Scientist: The target is the DUF721 domain-containing protein from Candidatus Saccharibacteria bacterium: MSSSLADLLANRDFEEPAEMLAIKKFVHDAYQSEVEVQIRDSEIIVTTPSAALANTLRLKLPQLRKAAETEKKIVLRIR

The starting nanobody is: DVQLQASGGGSVQAGGSLRLSCVASQNISSFKEMGWYRQVPGSQRERVALIYGKLTFYAGSVEGRFTISRDNAKNSIYLQMNNLKPEDSAVYYCRAKNSNDYWGQGTQVTVSS

This is the structural model for those sequences.
């Protein structure tokens, strides 16, 4: 399976998932801030630079799910 | 199973415009992710434009020149390409995605200087 590492690296950098783009756009537009986003099978992990932003986003989870057009659970993390 | 038919490609001089169409064999209102990709021989296929839900996204190289749109009544998505440049020459493919991933056969766009 060593050839699969090259495939994984290529897939990682070729195309940002649509859900990631939507979440980053929402946070950037609303709060002028950047987040990291990881898309998993059943959840989306959003990592913020501060507890303040995480707390704000926790109150906006419905809007964030709508922006991402997703049924997945959104998990907030702090960097 | 969904089949996508891309059309509207052709040859045009730099600065010109083309409108690509992609017609689906089934209703597309359930697809929240649709897009246009392009590929030059020997290179990786790149995403040019994306509709995701109510949002649109563009590659930086085409921002301001290309516009993606959809018409659910006609089961179609479009790519309006303005101010074309020779580097836009490629085969353009439409894509529709839900739990499955569907691709059109491609349409050639050739822009001469």
């Amino acid at each position: 399976m060593s050839s699969s590492l090259a495939d994984l690296l290529a897939n990682r950098d070729f195309e940002e998932p649509a859900e990631m783009l939507a979440i980053k756009k929402f946070v950037h537009d609303a709060y002028q801030s950047e987040v990291e986003v990881q898309i998993r099978d059943s959840e989306i992990i959003v990592t913020t630079p501060s507890a303040a932003l995480a707390n704000t986003l926790r109150l906006k989870l419905p809007q964030l799910r709508k922006a991402a057009e997703t049924e997945k659970k959104i998990v907030l993390r702090i960097r | 199973d969904v089949q996508l038919q891309a059309s509207g490609g052709g040859s045009v001089q730099a600065g010109g415009s083309l409108r690509l169409s992609c017609v689906a064999s089934q209703n597309i209102s359930s697809f929240k992710e649709m897009g246009w990709y392009r590929q030059v021989p020997g290179s990786q296929r790149e995403r040019v434009a994306l509709i995701y839900g109510k949002l649109t996204f563009y590659a930086g190289s085409v921002e301001g020149r290309f516009t993606i749109s959809r018409d659910n009544a006609k089961n179609s998505i479009y790519l309006q390409m303005n101010n074309l440049k020779p580097e836009d020459s490629a085969v353009y493919y439409c894509r529709a995605k839900n739990s499955n991933d569907y691709w059109g056969q491609g349409t050639q766009v050739t822009v001469s200087s």

Colleague: The structures and binding effects are all predictions, not measurements, and may be mistaken.

Scientist: Numbering each chain sequentially, what does Y52V in the binder's CDR2 do?

Colleague: It ranks lower than the starting design. Y52 lies against target A18, E19, A22, A68 and E69 and hydrogen-bonds to the A68 backbone. With valine there is no reliable pose, perhaps because it cannot span that patch.

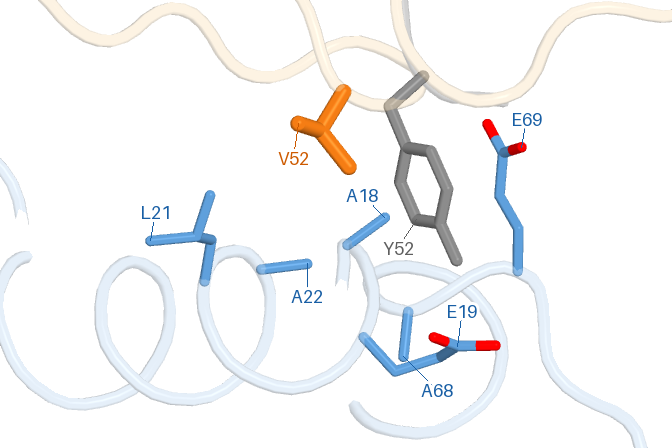
Y52V near target A18, E19, A22, A68 and E69, with the old side chain gray, the new one orange and target residues blue. These views use one predicted model apiece and draw its polar contacts as dashes; the discussion ignores those that don't recur across predictions.

Scientist: And G53Q, next door?

Colleague: Predicted binding is weaker. The glycine only grazes target E69, and the variant cannot be placed with confidence, so the contacts don't explain the loss.

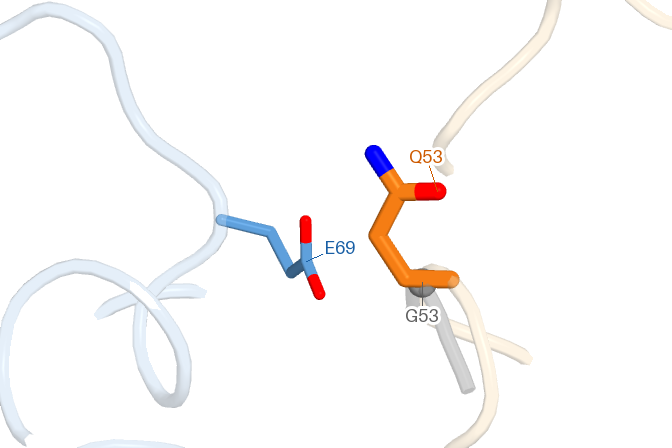
G53Q beside target E69.

Scientist: What about Y52L?

Colleague: That is a large predicted loss, with no dependable pose. Leucine is hydrophobic but may not fit where the flat ring lies. It fares worse than the smaller valine, so size alone isn't the explanation.

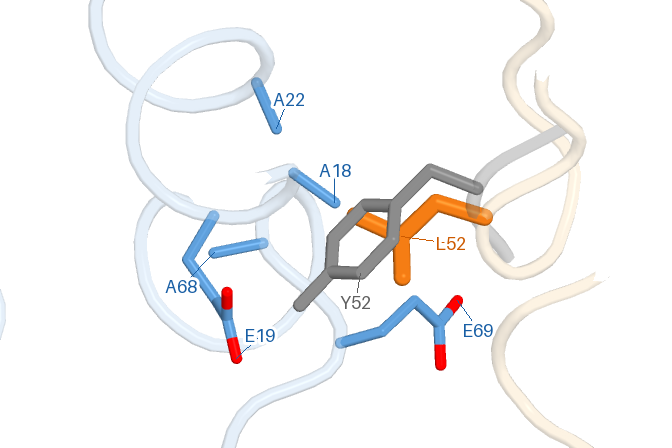
Y52L among target A18, E19, A22, A68 and E69.

Scientist: How does K32E+Y52R+G53K+R95K fare?

Colleague: It ranks far lower. In the parent, the best design so far, CDR1's K32 hydrogen-bonds to the target's E69 backbone, and CDR3's R95 forms a salt bridge with target E15. The variant's pose is uncertain. An acid near E69 or the missing ring could hurt, but no substitution is isolated.

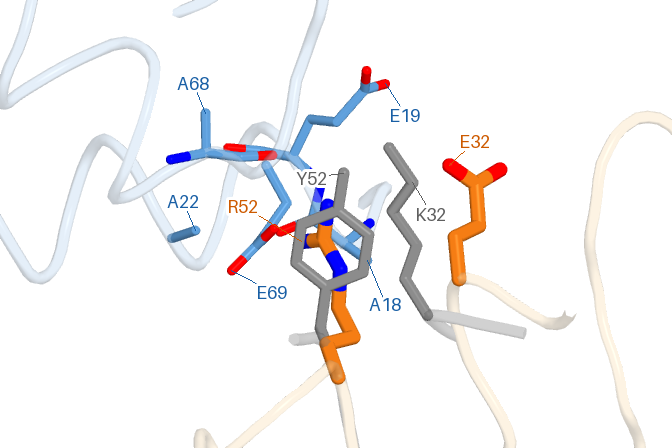
Y52R and K32E laid onto the parent's pose, near target A18, E19, A22, A68 and E69.

Scientist: What happens with E33A in CDR1?

Colleague: Predicted affinity is much lower. E33 rests against target A18, and with alanine no convincing complex emerges. That modest contact doesn't readily account for so large a drop.

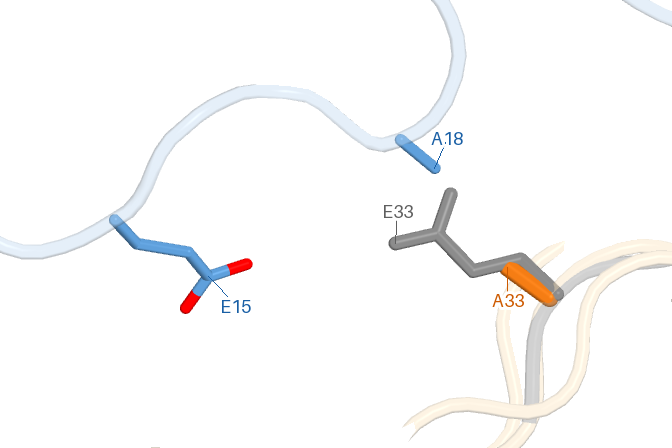
E33A laid onto the parent's pose, near target E15 and A18.

Scientist: And Y52F?

Colleague: It gives a predicted gain and becomes the parent. Phenylalanine keeps the packing against target A18, E19, A22, A68 and E69 while giving up the hydrogen bond to A68. This suggests the ring is what matters, and the alanine-rich patch has no need of the hydroxyl.

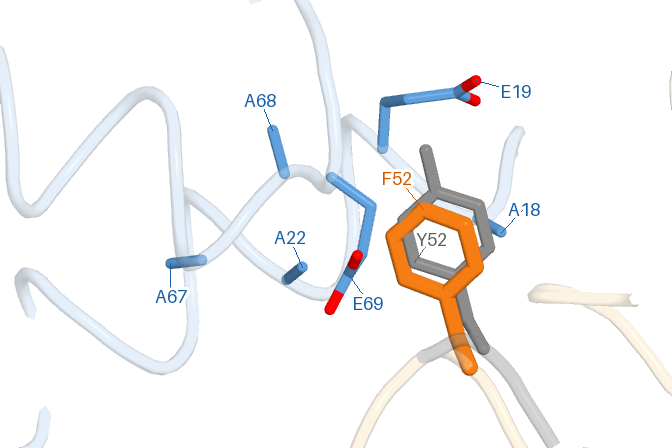
Y52F among target A18, E19, A22, A68 and E69.

Scientist: What does F52K do?

Colleague: Predicted binding is far weaker, and the pose is unresolved. Although target E19 and E69 are nearby, a flexible, positive side chain apparently cannot replace the ring's packing.

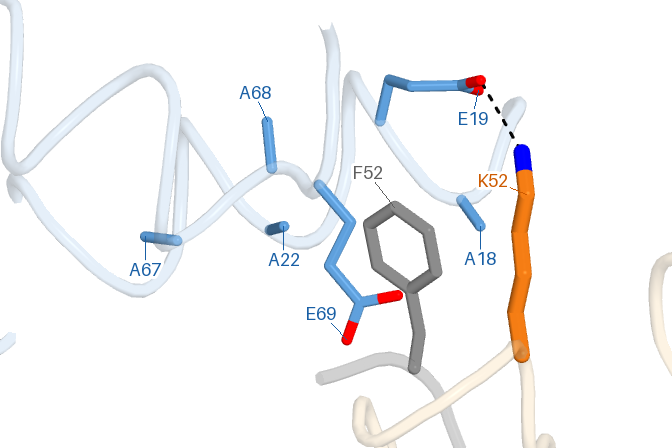
F52K near target A18, E19, A22, A68 and E69.

Scientist: And F52H?

Colleague: It ranks far below the parent, with no trustworthy placement. Histidine is aromatic but smaller and more polar than phenylalanine, which probably suits the target's alanines poorly.

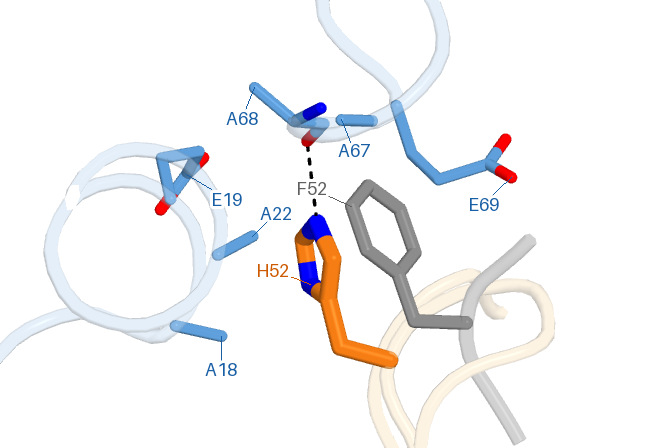
F52H beside target A18, E19, A22, A68 and E69.

Scientist: How about F57V, further along CDR2?

Colleague: The predicted effect is negative. F57 leans on L21 and K25 in a target helix, whereas valine only brushes L21. Binder L55 picks up contact with L21, but that seems too little to replace the ring.

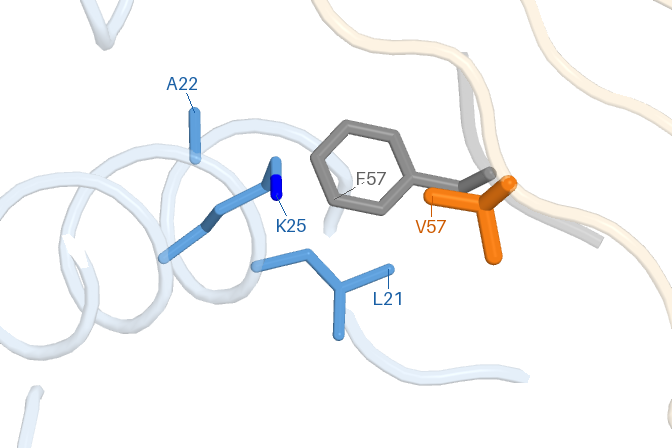
F57V facing target L21, A22 and K25.

Scientist: What comes of F52V+K54T+F57R+R95K?

Colleague: A large predicted loss, without a reliable pose. Both packing rings go, as do the arginine paired with target E15 and a lysine that skims target E69. Losing the rings is a plausible cause, though the effects can't be separated.

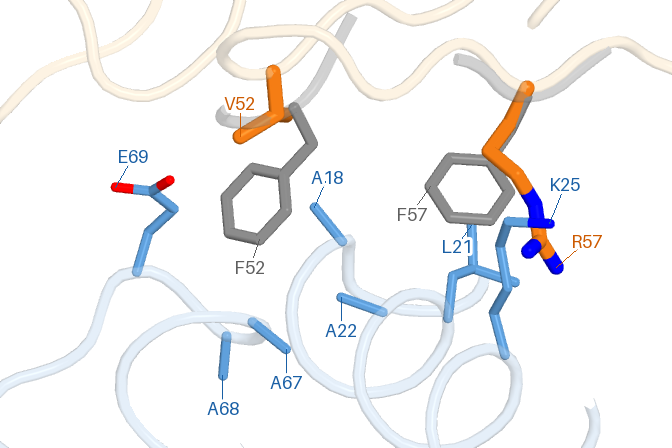
F52V and F57R laid onto the parent's pose, near target A18, L21, A22, K25 and E69.

Scientist: And L55F in CDR2?

Colleague: Predicted affinity is higher, so it joins F52 in the parent. Leucine contacts target A22 and K25, and phenylalanine keeps both while reaching A67. The larger side chain seems to bridge the two helical stretches of the site.

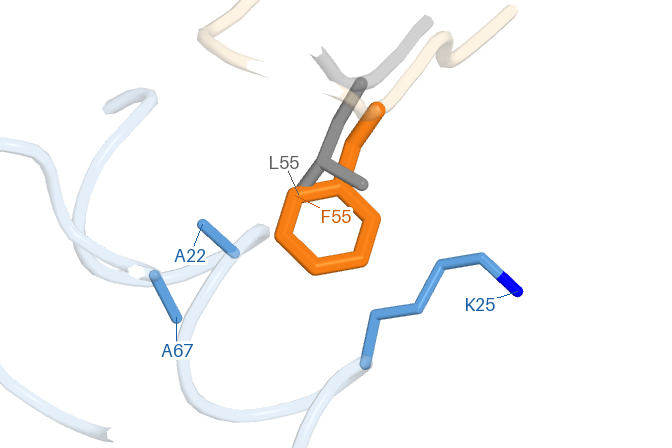
L55F with target A22, K25 and A67.

Scientist: What about D101S in CDR3?

Colleague: The ranking is essentially unchanged, and the parent stays. Neither side chain makes lasting contact with the target. Elsewhere, the salt bridge from binder R47 to target E15 drops out, at no evident net cost.

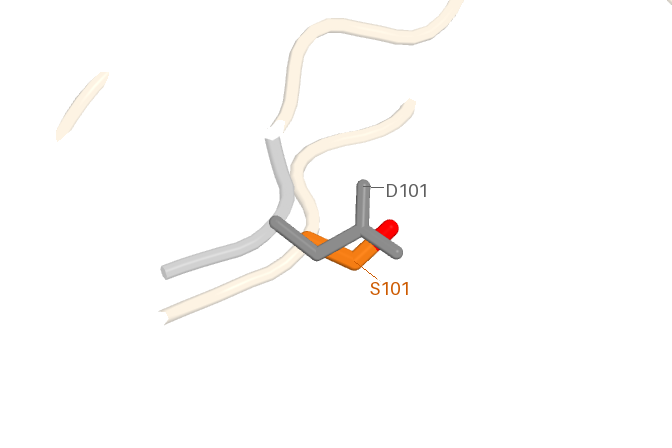
D101S, with no target residue close enough to draw.

Scientist: And F52S?

Colleague: Predicted affinity is far lower, and the variant has no convincing pose. Serine is small and polar, so it presumably leaves bare much of the surface that phenylalanine covers on target A18, A22 and A68.

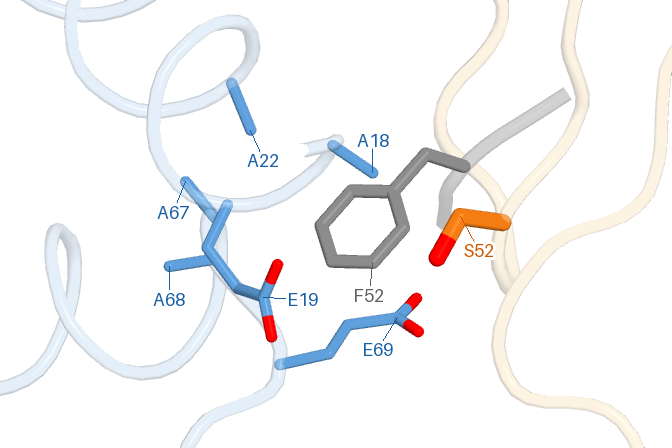
F52S near target A18, E19, A22, A68 and E69.

Scientist: How does M34L+G53N+F55W+N100R do?

Colleague: It ranks higher, and the whole set is carried forward. Where glycine hardly meets the target, N53 hydrogen-bonds to the backbone of target K66 and A67 and rests on E69. W55 keeps the contacts with target A22, K25 and A67 and adds F26. Binder positions 34 and 100 make no steady contact before or after, so N53 and W55 are the likelier contributors, though neither is isolated. Meanwhile, binder K32 loses its packing against target E69, and binder E33 comes close to the like-charged target E19.

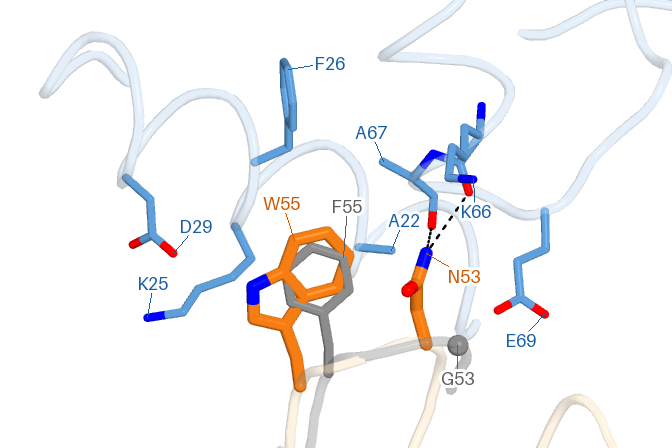
F55W and G53N among target A22, K25, F26, K66, A67 and E69.

Scientist: What does F57V do on this parent?

Colleague: Here it brings a large predicted loss. The ring that lies on target L21 and K25 is removed, and no pose can be trusted. Valine is probably too short to cover them, though the contacts don't show why the cost is greater on this parent.

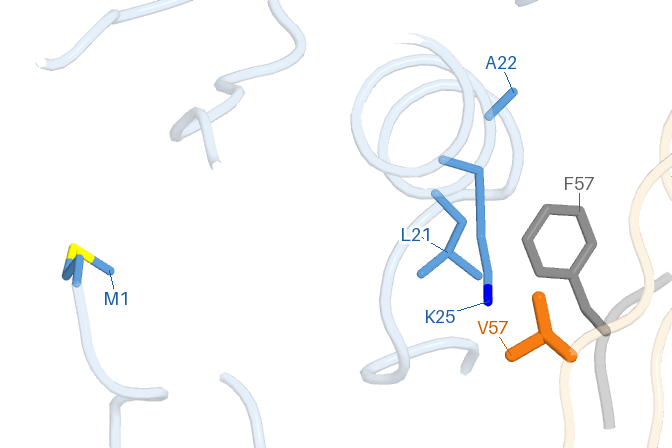
F57V near target M1, L21, A22 and K25.

Scientist: What about K32N+F52N+F57W+A59W?

Colleague: Predicted binding is much weaker, and the binder shifts on the target. Of the patch under F52, asparagine retains only target E69. N32 trades the hydrogen bond to the E69 backbone for one to target E19, while resting against E69. W57 sits on target L21 and A22 instead of L21 and K25, and W59 newly reaches L21. Binder L50 loses target A18, and binder N53 loses its hydrogen bonds to the target backbone. The added rings apparently don't make up for this, but no single substitution can be blamed.

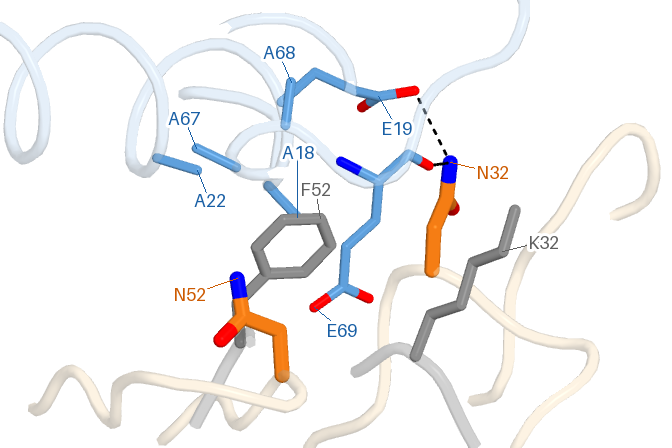
F52N and K32N near target A18, E19, A22, A68 and E69.

Scientist: And L50Y in CDR2?

Colleague: It ranks far lower. L50 sits against target A18, and the tyrosine variant cannot be reliably placed. A bulkier side chain with a polar tip may not fit so close to that helix.

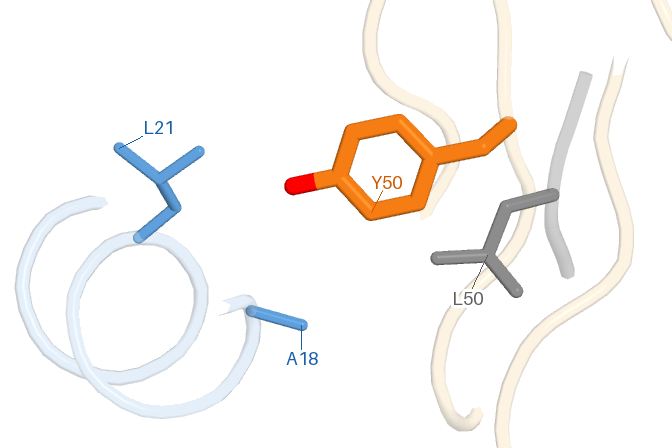
L50Y beside target A18 and L21.

Scientist: How does N53G+F57M+Y58Q+A59I fare?

Colleague: The predicted effect is strongly negative. Glycine gives up the hydrogen bonds to target K66 and A67 and merely skims E69. M57 still contacts target L21 and K25, I59 grazes L21, and position 58 has no lasting contact either way. Binder K32 regains packing on E69 and binder W55 hydrogen-bonds to the A67 backbone, while binder E33 leaves target A18 and E19. Losing N53's hydrogen bonds and F57's ring may both matter, but their shares are unknown.

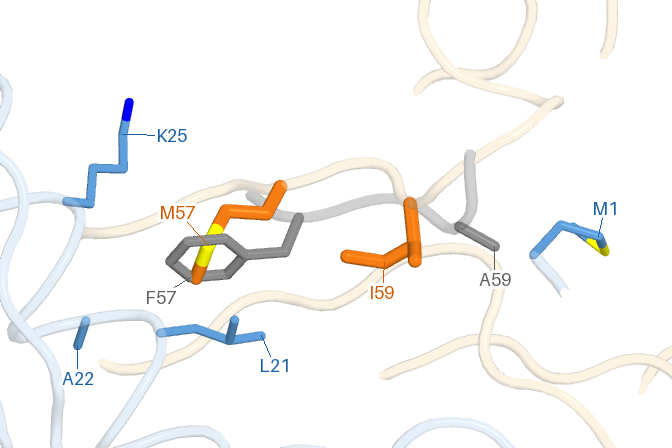
F57M and A59I near target M1, L21, A22 and K25.

Scientist: What happens with W55D?

Colleague: Predicted affinity is lower. Tryptophan spans target A22, K25, F26 and A67, whereas aspartate keeps only K25. Binder N53 swaps its hydrogen bond to A67 for one to target E69, and binder Q44 gains contact with target F14. An acid beside the target's lysine seems a poor exchange for broad aromatic packing.

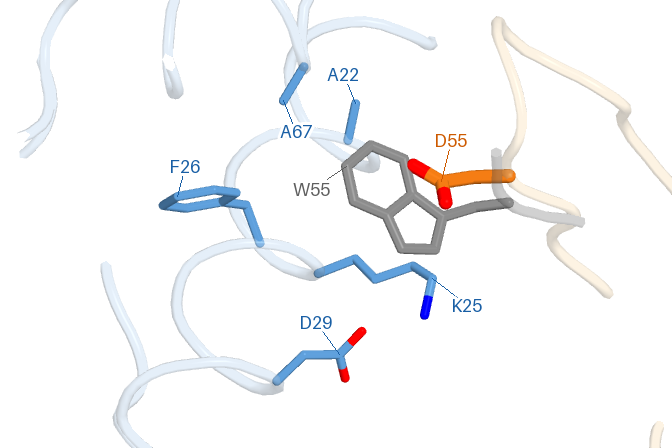
W55D among target A22, K25, F26, D29 and A67.

Scientist: Which design is best overall?

Colleague: The one carrying M34L+Y52F+G53N+L55W+N100R relative to the start. It ranks far higher than the starting nanobody, and its interface is predicted with confidence. Its sequence is: DVQLQASGGGSVQAGGSLRLSCVASQNISSFKELGWYRQVPGSQRERVALIFNKWTFYAGSVEGRFTISRDNAKNSIYLQMNNLKPEDSAVYYCRAKNSRDYWGQGTQVTVSS

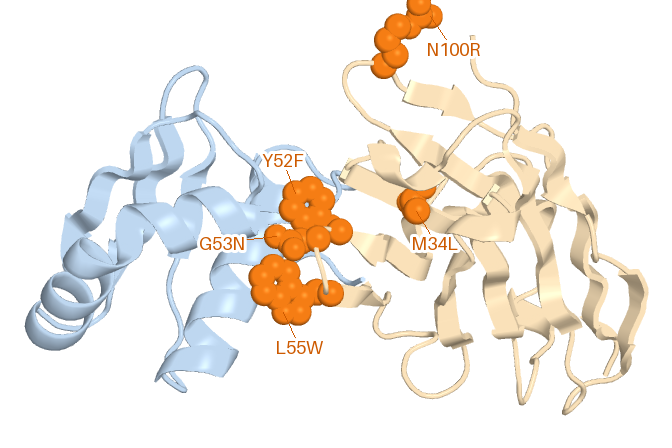
The whole final complex, with the target pale blue, the binder pale orange and side chains that differ from the start as orange spheres.

Scientist: So what does this target want from a binder?

Colleague: The predictions favor aromatic side chains in CDR2 laid across the target's helices. Binder position 52 does best with phenylalanine over target A18, A22 and A68. Position 55 favors a large ring reaching from target A22 and K25 to A67, and position 57 favors phenylalanine on target L21 and K25. Asparagine at 53 adds hydrogen bonds to the target backbone, though its benefit is seen only alongside other substitutions.

Around that core, the favored design keeps binder E33 and L50 on target A18, binder K32 on the target's E69 backbone, and binder Y37, R47 and R95 around target E15. The predictions argue against aliphatic, small polar or charged residues at 52, and histidine there too. They also disfavor alanine at 33, tyrosine at 50, glutamine at 53, aspartate at 55 and valine at 57. Despite the charged residues around this site, trading a packing ring for a complementary charge ranks lower wherever it is tried.